Interviewer: A lone tryptophan lies in this site on LptC, a periplasmic protein involved in lipopolysaccharide export. The target sequence is: MTNEGLVRAIVHSGYLKKFQQKNFIFLEDSVTVDFFDHSEIHTTHLTSNSAEINEKSNFMRAIQSVVVKSDSGITLFTDTLSWDHSKQRIFTDDSVQVVTEKQDTLYGVGFESDMEMKYWKILKPSGVTDRMINE

The starting nanobody is: EVQLVESGGGLVQTGGSLRLSCTASGSISSFNTIGWYRQVPGTQYELVAGILGESIIFYEDSVKGRFTISRDNAKNTLYLQMNSLKPEDTGMYYCAGTEKVTGENSWGQGTQVTVSS

Folding the sequences together gives this model.
């Protein structure tokens, strides 16, 4: 725990690239991220093949084979997922699969949620059921 | 211009621990990204652990669960706690970072870590 800052994410990868003239950091060779709330309590765990981080905007994008498991009980599968700290939201425009706490599987295109994935929705739901998910 | 000075390296047996310190001559919070790089002889520098922006911590997979990065802004010091050390952790460890305002990189002179079997 740092003396001045709250830890909001811990990231692991096999390789990190930083381009001096760009504000981006690229993470490669299997990425894991653990996210924490403002009280430093764990909220979500992410895995992907790679990721990029914009150092100035606090924007992160996980890329390829993205799996996110929230402590609220959902698991999200998608190709790309973005964290936008300035807008306080998590989103993708890609195809998604969400497994709920009750073990229902939901499909669609597009996803958005708050930073803790407590309030989430699939933007264009598909499949057998279009249930409202509240928690 | 902020200067970075490392300390805490040394010789240690496999399974041992070391704590590296990096003291800044100015404010350590002036860095947008700051971390610990290591160089094994004959290889490139690799970022082992870093603080990215204000709230993101990075660890290379090879040190996951064994190394912990932290900083103390009041003391202008960055730390690397290195536990369960292995011979492959042997190398020169550098504190380095990029300043927020200027975009300039600052590097320390390094501290040697040697892990024997």
């Amino acid at each position: 725990m740092t003396n001045e800052g709250l830890v909001r994410a811990i990231v692991h990868s096999g390789y990190l690239k930083k381009f001096q003239q760009k504000n981006f950091i690229f993470l490669e060779d299997s990425v894991t991220v653990d996210f924490f709330d403002h009280s430093e309590i764990h909220t979500t765990h992410l895995t992907s093949n790679s990721a990029e981080i914009n150092e100035k905007s606090n924007f992160m994008r996980a890329i390829q084979s993205v799996v996110v498991k929230s402590d609220s009980g959902i698991t999200l599968f998608t190709d790309t997922l973005s964290w936008d700290h300035s807008k306080q939201r998590i989103f993708t425009d890609d195809s998604v699969q969400v497994v709920t706490e009750k073990q229902d599987t939901l499909y669609g295109v597009g996803f958005e949620s708050d930073m803790e994935m407590k309030y989430w929705k699939i933007l264009k739901p598909s499949g057998v059921t279009d249930r409202m998910i509240n928690e | 211009e902020v200067q970075l000075v490392e300390s805490g390296g040394g010789l240690v047996q496999t399974g041992g621990s070391l704590r590296l310190s990096c003291t800044a001559s100015g404010s350590i919070s002036s860095f947008n990204t700051i971390g610990w790089y290591r160089q094994v002889p004959g290889t490139q520098y690799e970022l082992v652990a870093g603080i990215l922006g204000e709230s993101i911590i990075f660890y290379e997979d090879s040190v996951k669960g064994r190394f912990t990065i932290s900083r103390d802004n009041a003391k202008n010091t960055l730390y690397l706690q290195m536990n369960s050390l292995k011979p492959e952790d042997t190398g020169m460890y550098y504190c380095a970072g990029t300043e927020k305002v200027t975009g300039e990189n600052s590097w320390g002179q390094g501290t040697q870590v040697t892990v024997s079997s």

How do they meet?

Designer: Structures and binding changes here all come from computational prediction, with no laboratory measurement. Numbering runs sequentially along each chain, without an antibody scheme. The binder's CDR2, from Ser55 to Tyr59, pairs backbone to backbone with the target between Arg8 and Ser13, like neighbouring strands in a sheet.

Interviewer: Might the variant with tyrosine in place of binder Ile56 bind more poorly?

Designer: Yes, far poorer binding is expected. Isoleucine rests against target Ala9, whereas the variant has no reliable docking position. A large ring may not fit beside the paired strands.

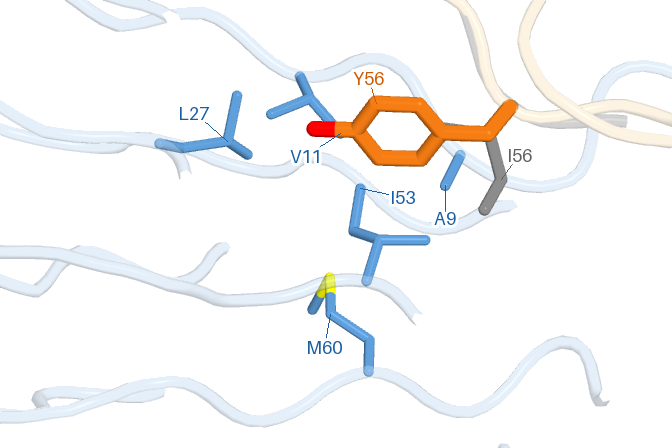
Tyrosine (orange) in place of binder Ile56 (gray), with target residues including Ala9 and Val11 in blue. Each close-up shows one of several predicted models, with close polar atoms joined by dashes; the text follows the consensus of the predictions, so the two can differ.

Interviewer: With leucine in place of Ile57 and arginine in place of Tyr59, how well does the starting binder bind?

Designer: Probably far less well. Both original residues pair with the target backbone, Ile57 also touching target Val7, and Tyr59 target Ile10 and His12. No dependable complex emerges, and neither replacement can be blamed alone.

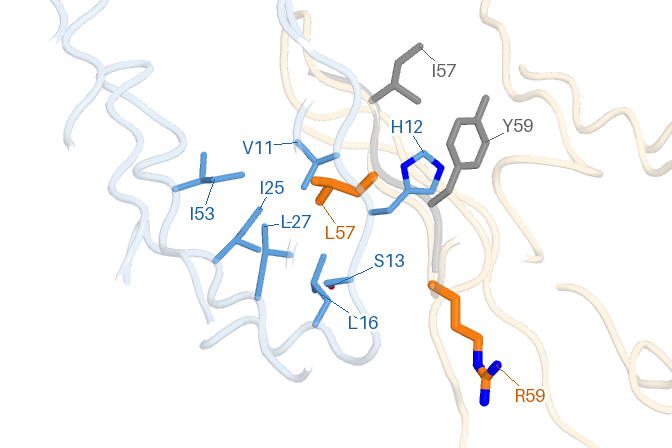
Leucine and arginine in place of binder Ile57 and Tyr59, with target Val11, His12 and Ser13.

Interviewer: Give me a call on threonine in place of Ile57 and tyrosine in place of Phe58: keep, cut, or indifferent?

Designer: Cut; predicted binding worsens sharply, leaving the placement uncertain. Binder Ile57 meets target Val7, and Phe58 meets target Val11, Leu16 and Leu27. Adding hydroxyls to these oily contacts may be costly.

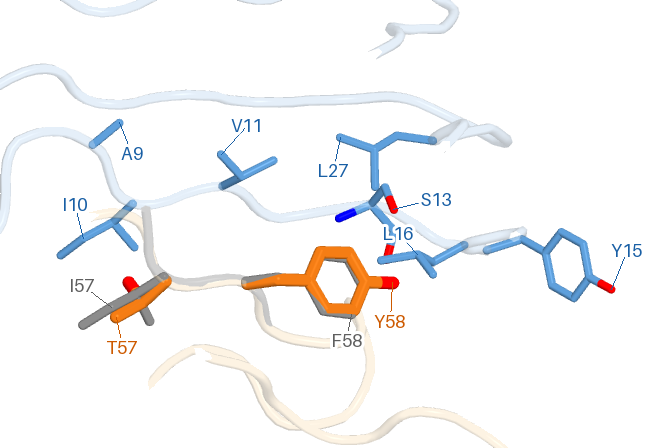
Threonine and tyrosine in place of binder Ile57 and Phe58, with target Val11, Leu16 and Leu27.

Interviewer: Does the variant with tyrosine in place of Leu52 hold on more tightly?

Designer: Seemingly not; its modelled grip loosens greatly. Leucine leans on target Ile25, and tyrosine yields no convincing arrangement. Its polar tip may suit that hydrophobic surface poorly.

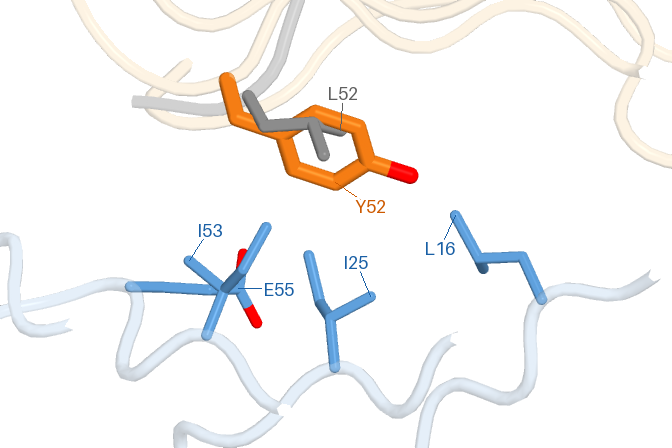
Tyrosine in place of binder Leu52, with target Ile25 and Ile53.

Interviewer: Might alanine in place of Leu52, with threonine in place of Phe58, weaken binding?

Designer: Yes, much weaker binding is expected, with no settled complex. Both side chains shrink, plausibly uncovering target Val11, Leu16, Ile25 and Leu27, though their separate effects are unknown.

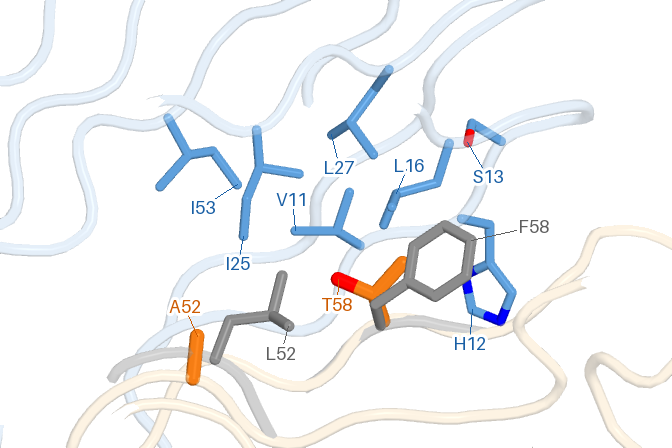
Alanine and threonine in place of binder Leu52 and Phe58, with target Val11, Leu16 and Ile25.

Interviewer: With alanine in place of Thr33, in CDR1, how well does it bind?

Designer: Far less well, by prediction. Threonine hydrogen-bonds to target Glu55. Alanine lacks the hydroxyl, which may explain why the variant finds no trustworthy position.

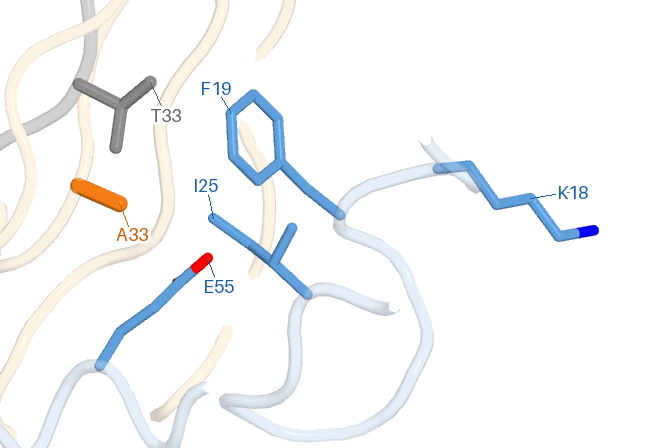
Alanine in place of binder Thr33, with target Lys18 and Glu55.

Interviewer: Your call on histidine in place of Leu52 and glycine in place of Glu54?

Designer: Cut; computed binding falls steeply, and the docking becomes uncertain. Leu52 contacts target Ile25, while Glu54 only grazes target Leu6. Histidine's polarity or glycine's flexibility could be responsible.

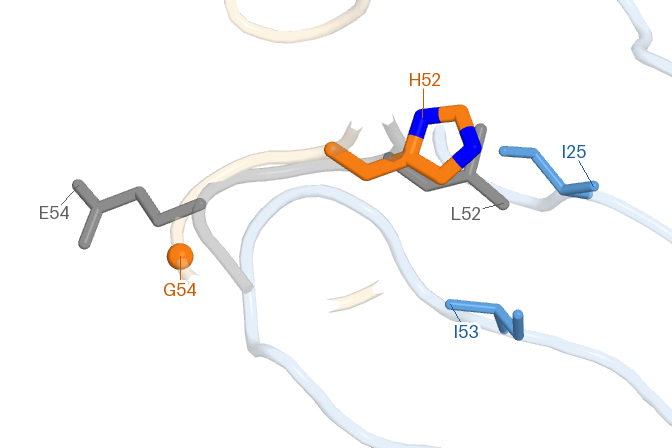
Histidine and glycine in place of binder Leu52 and Glu54, with target Ile25 and Ile53.

Interviewer: Does asparagine in place of Gly53, with leucine in place of Ile57, tighten the hold?

Designer: Seemingly yes, by a wide predicted margin, making this the best design so far. Glycine has no stable contact, whereas asparagine hydrogen-bonds to the backbone of target Asn54 and touches target Glu55. Leu57 keeps the strand pairing and target Val7, adding target Met1 and Ile10. Either replacement could supply the gain, and both carry forward.

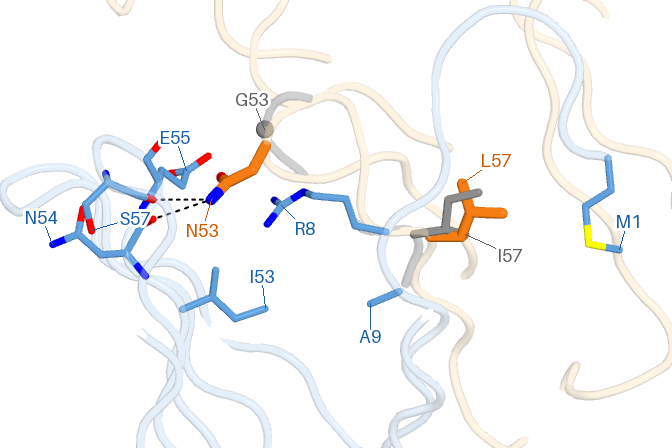
Asparagine and leucine in place of binder Gly53 and Ile57, with target Met1, Asn54 and Glu55.

Interviewer: Might adding leucine in place of Phe58 and serine in place of Thr98 make binding poorer?

Designer: No; it should bind better, so both stay. Leu58 retains target Val11 but gives up target Leu16 and Leu27, while Ser98, in CDR3, preserves a hydrogen bond to target Lys18. Binder Leu52 moves from target Ile25 to target Ile53 and Glu55, and binder Tyr37 reaches target Lys18. Perhaps the smaller side chains let the surfaces settle differently.

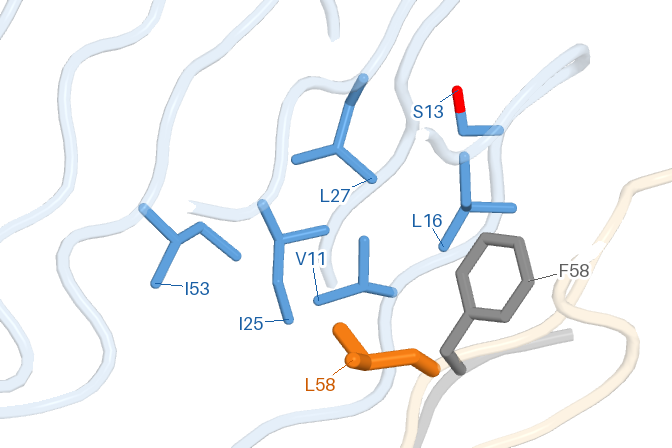
Leucine in place of binder Phe58, with target Val11, Leu16 and Leu27.

Interviewer: With tyrosine in place of Ile56 and methionine in place of Ser98, how well does that design bind?

Designer: Probably far less well; no credible complex is predicted. Ile56 sits against target Ala9, and methionine lacks the hydroxyl serine offers target Lys18. Tyrosine is the natural suspect, having fared badly alone, but methionine may contribute.

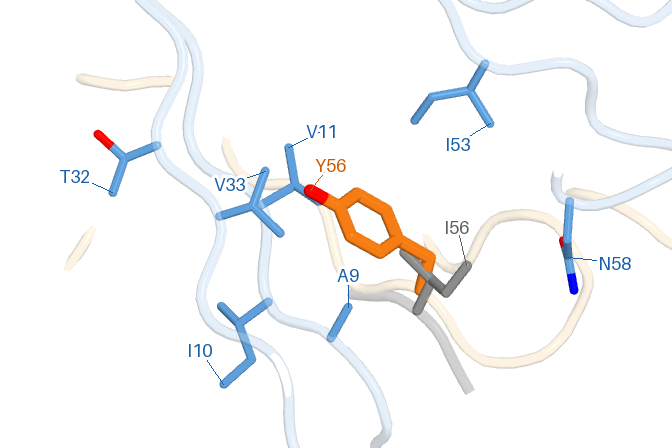
Tyrosine in place of binder Ile56, with target Ala9, Ile10 and Val11.

Interviewer: Keep, cut, or indifferent on tryptophan in place of Leu52?

Designer: Keep; predicted binding improves, giving a new best design so far. Leucine touches target Ile53 and Glu55, whereas tryptophan spreads across target Ile53, Asn58, Phe59, Met60 and Trp83, the site's own tryptophan. Its broad ring plausibly suits this largely hydrophobic patch. Binder Asn32 also gains hydrogen bonds to target Asn58 and the backbone of target Glu55, although Ser98 loses its bond to target Lys18.

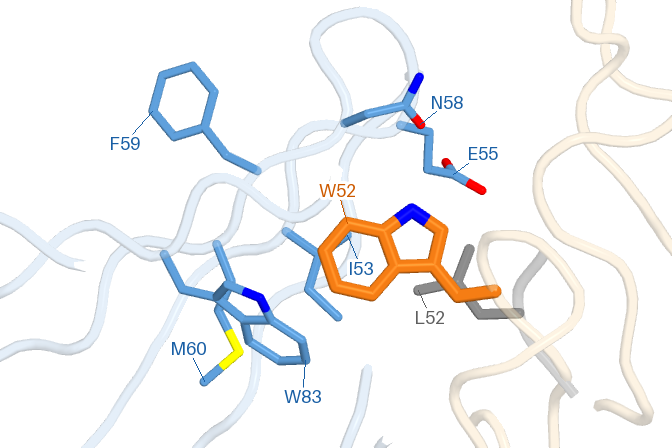
Tryptophan in place of binder Leu52, with target Ile53, Met60 and Trp83.

Interviewer: Does the variant with valine in place of Leu57 and histidine in place of Asn105 hold on more tightly?

Designer: Seemingly not; its computed grip loosens drastically. Leu57 lies along the target strand, and Asn105 hydrogen-bonds to target Lys18 and Asn23 and the backbone of target Gln20 and Lys22. The binder shifts, and neither new residue keeps a lasting contact, so either could be at fault.

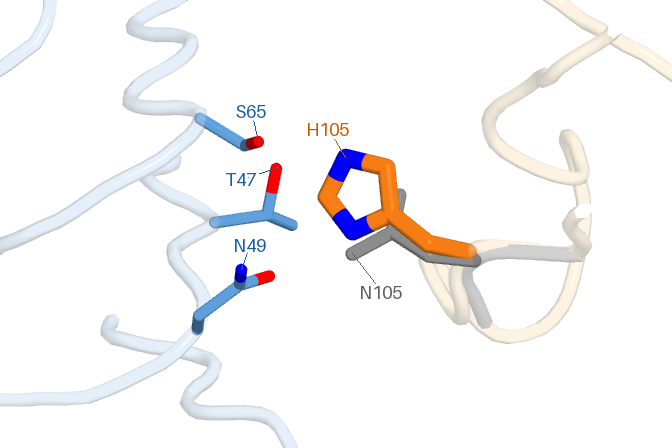
Histidine in place of binder Asn105, with target Thr47, Asn49 and Ser65.

Interviewer: Might methionine in place of Trp52 bind more poorly?

Designer: No; predicted binding is similar, and tryptophan stays. Methionine retains only target Ile53 and Met60, suggesting that these are the heart of the patch and that a flexible hydrophobic chain can cover them. A new hydrogen bond from binder Asn53 to target His85 may also compensate.

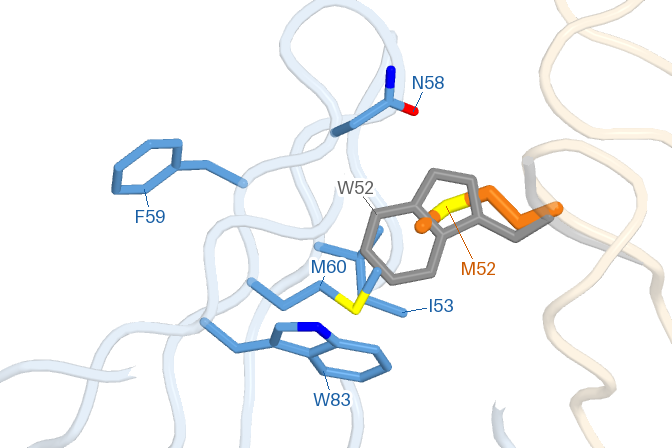
Methionine in place of binder Trp52, with target Ile53, Met60 and Trp83.

Interviewer: With aspartate in place of Asn32 and arginine in place of Tyr59, how well does it bind?

Designer: Probably far less well, in a shifted modelled position. Aspartate loses the hydrogen bonds to target Glu55 and Asn58, merely brushing them. Arginine touches target Leu16, abandoning tyrosine's contact with target His12 and backbone pairing with target Val11 and Ser13. Both variants containing this arginine fare badly, but neither isolates it.

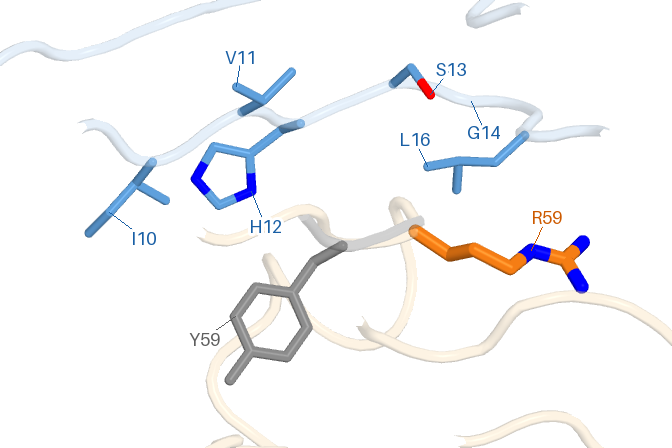
Arginine in place of binder Tyr59, with target Val11, His12 and Leu16.

Interviewer: Your call on phenylalanine in place of both Trp52 and Leu58?

Designer: Cut; expected binding drops heavily as the binder shifts. Phe52 keeps target Ile53 but trades the rest of its patch for target Leu16 and Ile25. Phe58 keeps target Val11 and exchanges target Ile53 for Leu16 and Leu27. The rings may jointly favor a poorer seating.

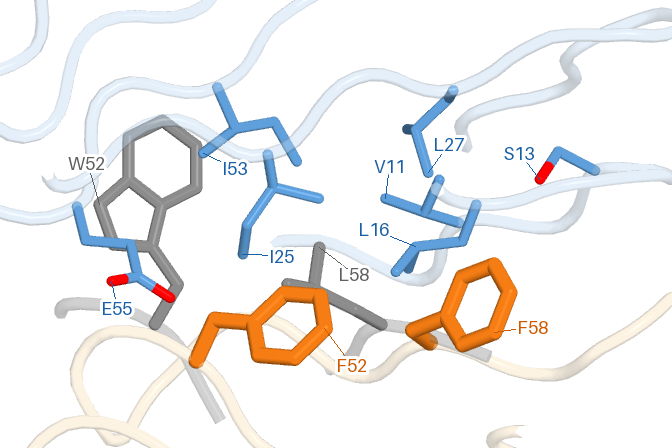
Phenylalanine in place of binder Trp52 and Leu58, with target Leu16, Ile25 and Leu27.

Interviewer: Does glutamate in place of binder Ser55 tighten the hold?

Designer: Seemingly not; the predicted grip stays similar, so serine remains. Glutamate loses a hydrogen bond to target His85 but still touches target Arg8 and pairs with the backbone there and at Ala9. The backbone probably matters most here.

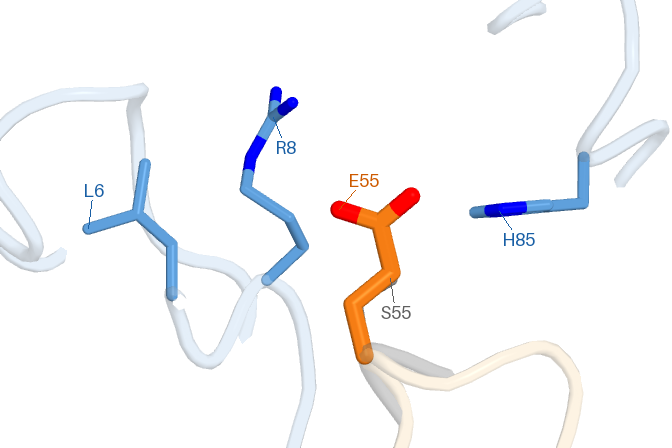
Glutamate in place of binder Ser55, with target Leu6, Arg8 and His85.

Interviewer: Which design is best overall?

Designer: The one carrying Trp52, Asn53, Leu57, Leu58 and Ser98, predicted to bind far better than the start, with a confidently modelled interface. Its sequence is: EVQLVESGGGLVQTGGSLRLSCTASGSISSFNTIGWYRQVPGTQYELVAGIWNESILLYEDSVKGRFTISRDNAKNTLYLQMNSLKPEDTGMYYCAGSEKVTGENSWGQGTQVTVSS

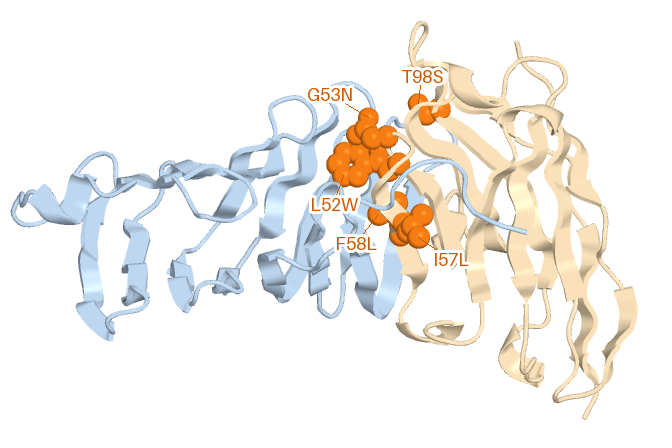
The final complex, with the target pale blue, the binder pale orange and the changed side chains as orange spheres.

Interviewer: What does this target want from a binder?

Designer: The predictions favor a CDR2 that pairs with the target backbone from Arg8 to Ser13, carrying aliphatic side chains at binder positions 56 to 58 and tyrosine at 59. Position 55 accepts serine or glutamate. With binder Leu58 present, they favor tryptophan or methionine at 52, covering target Ile53 and Met60.

Around that core they favor small polar side chains: binder Asn32, Thr33 and Asn53 facing target Glu55 and Asn58, and binder Ser98 and Asn105 facing target Asn23. Of these, only Thr33 is tested alone.

They disfavor tyrosine at binder position 56 and, at least in the starting design, tyrosine at 52 or alanine at 33. On the weaker evidence of paired replacements, they also discourage hydroxyls at 57 and 58, arginine at 59, and phenylalanine at both 52 and 58.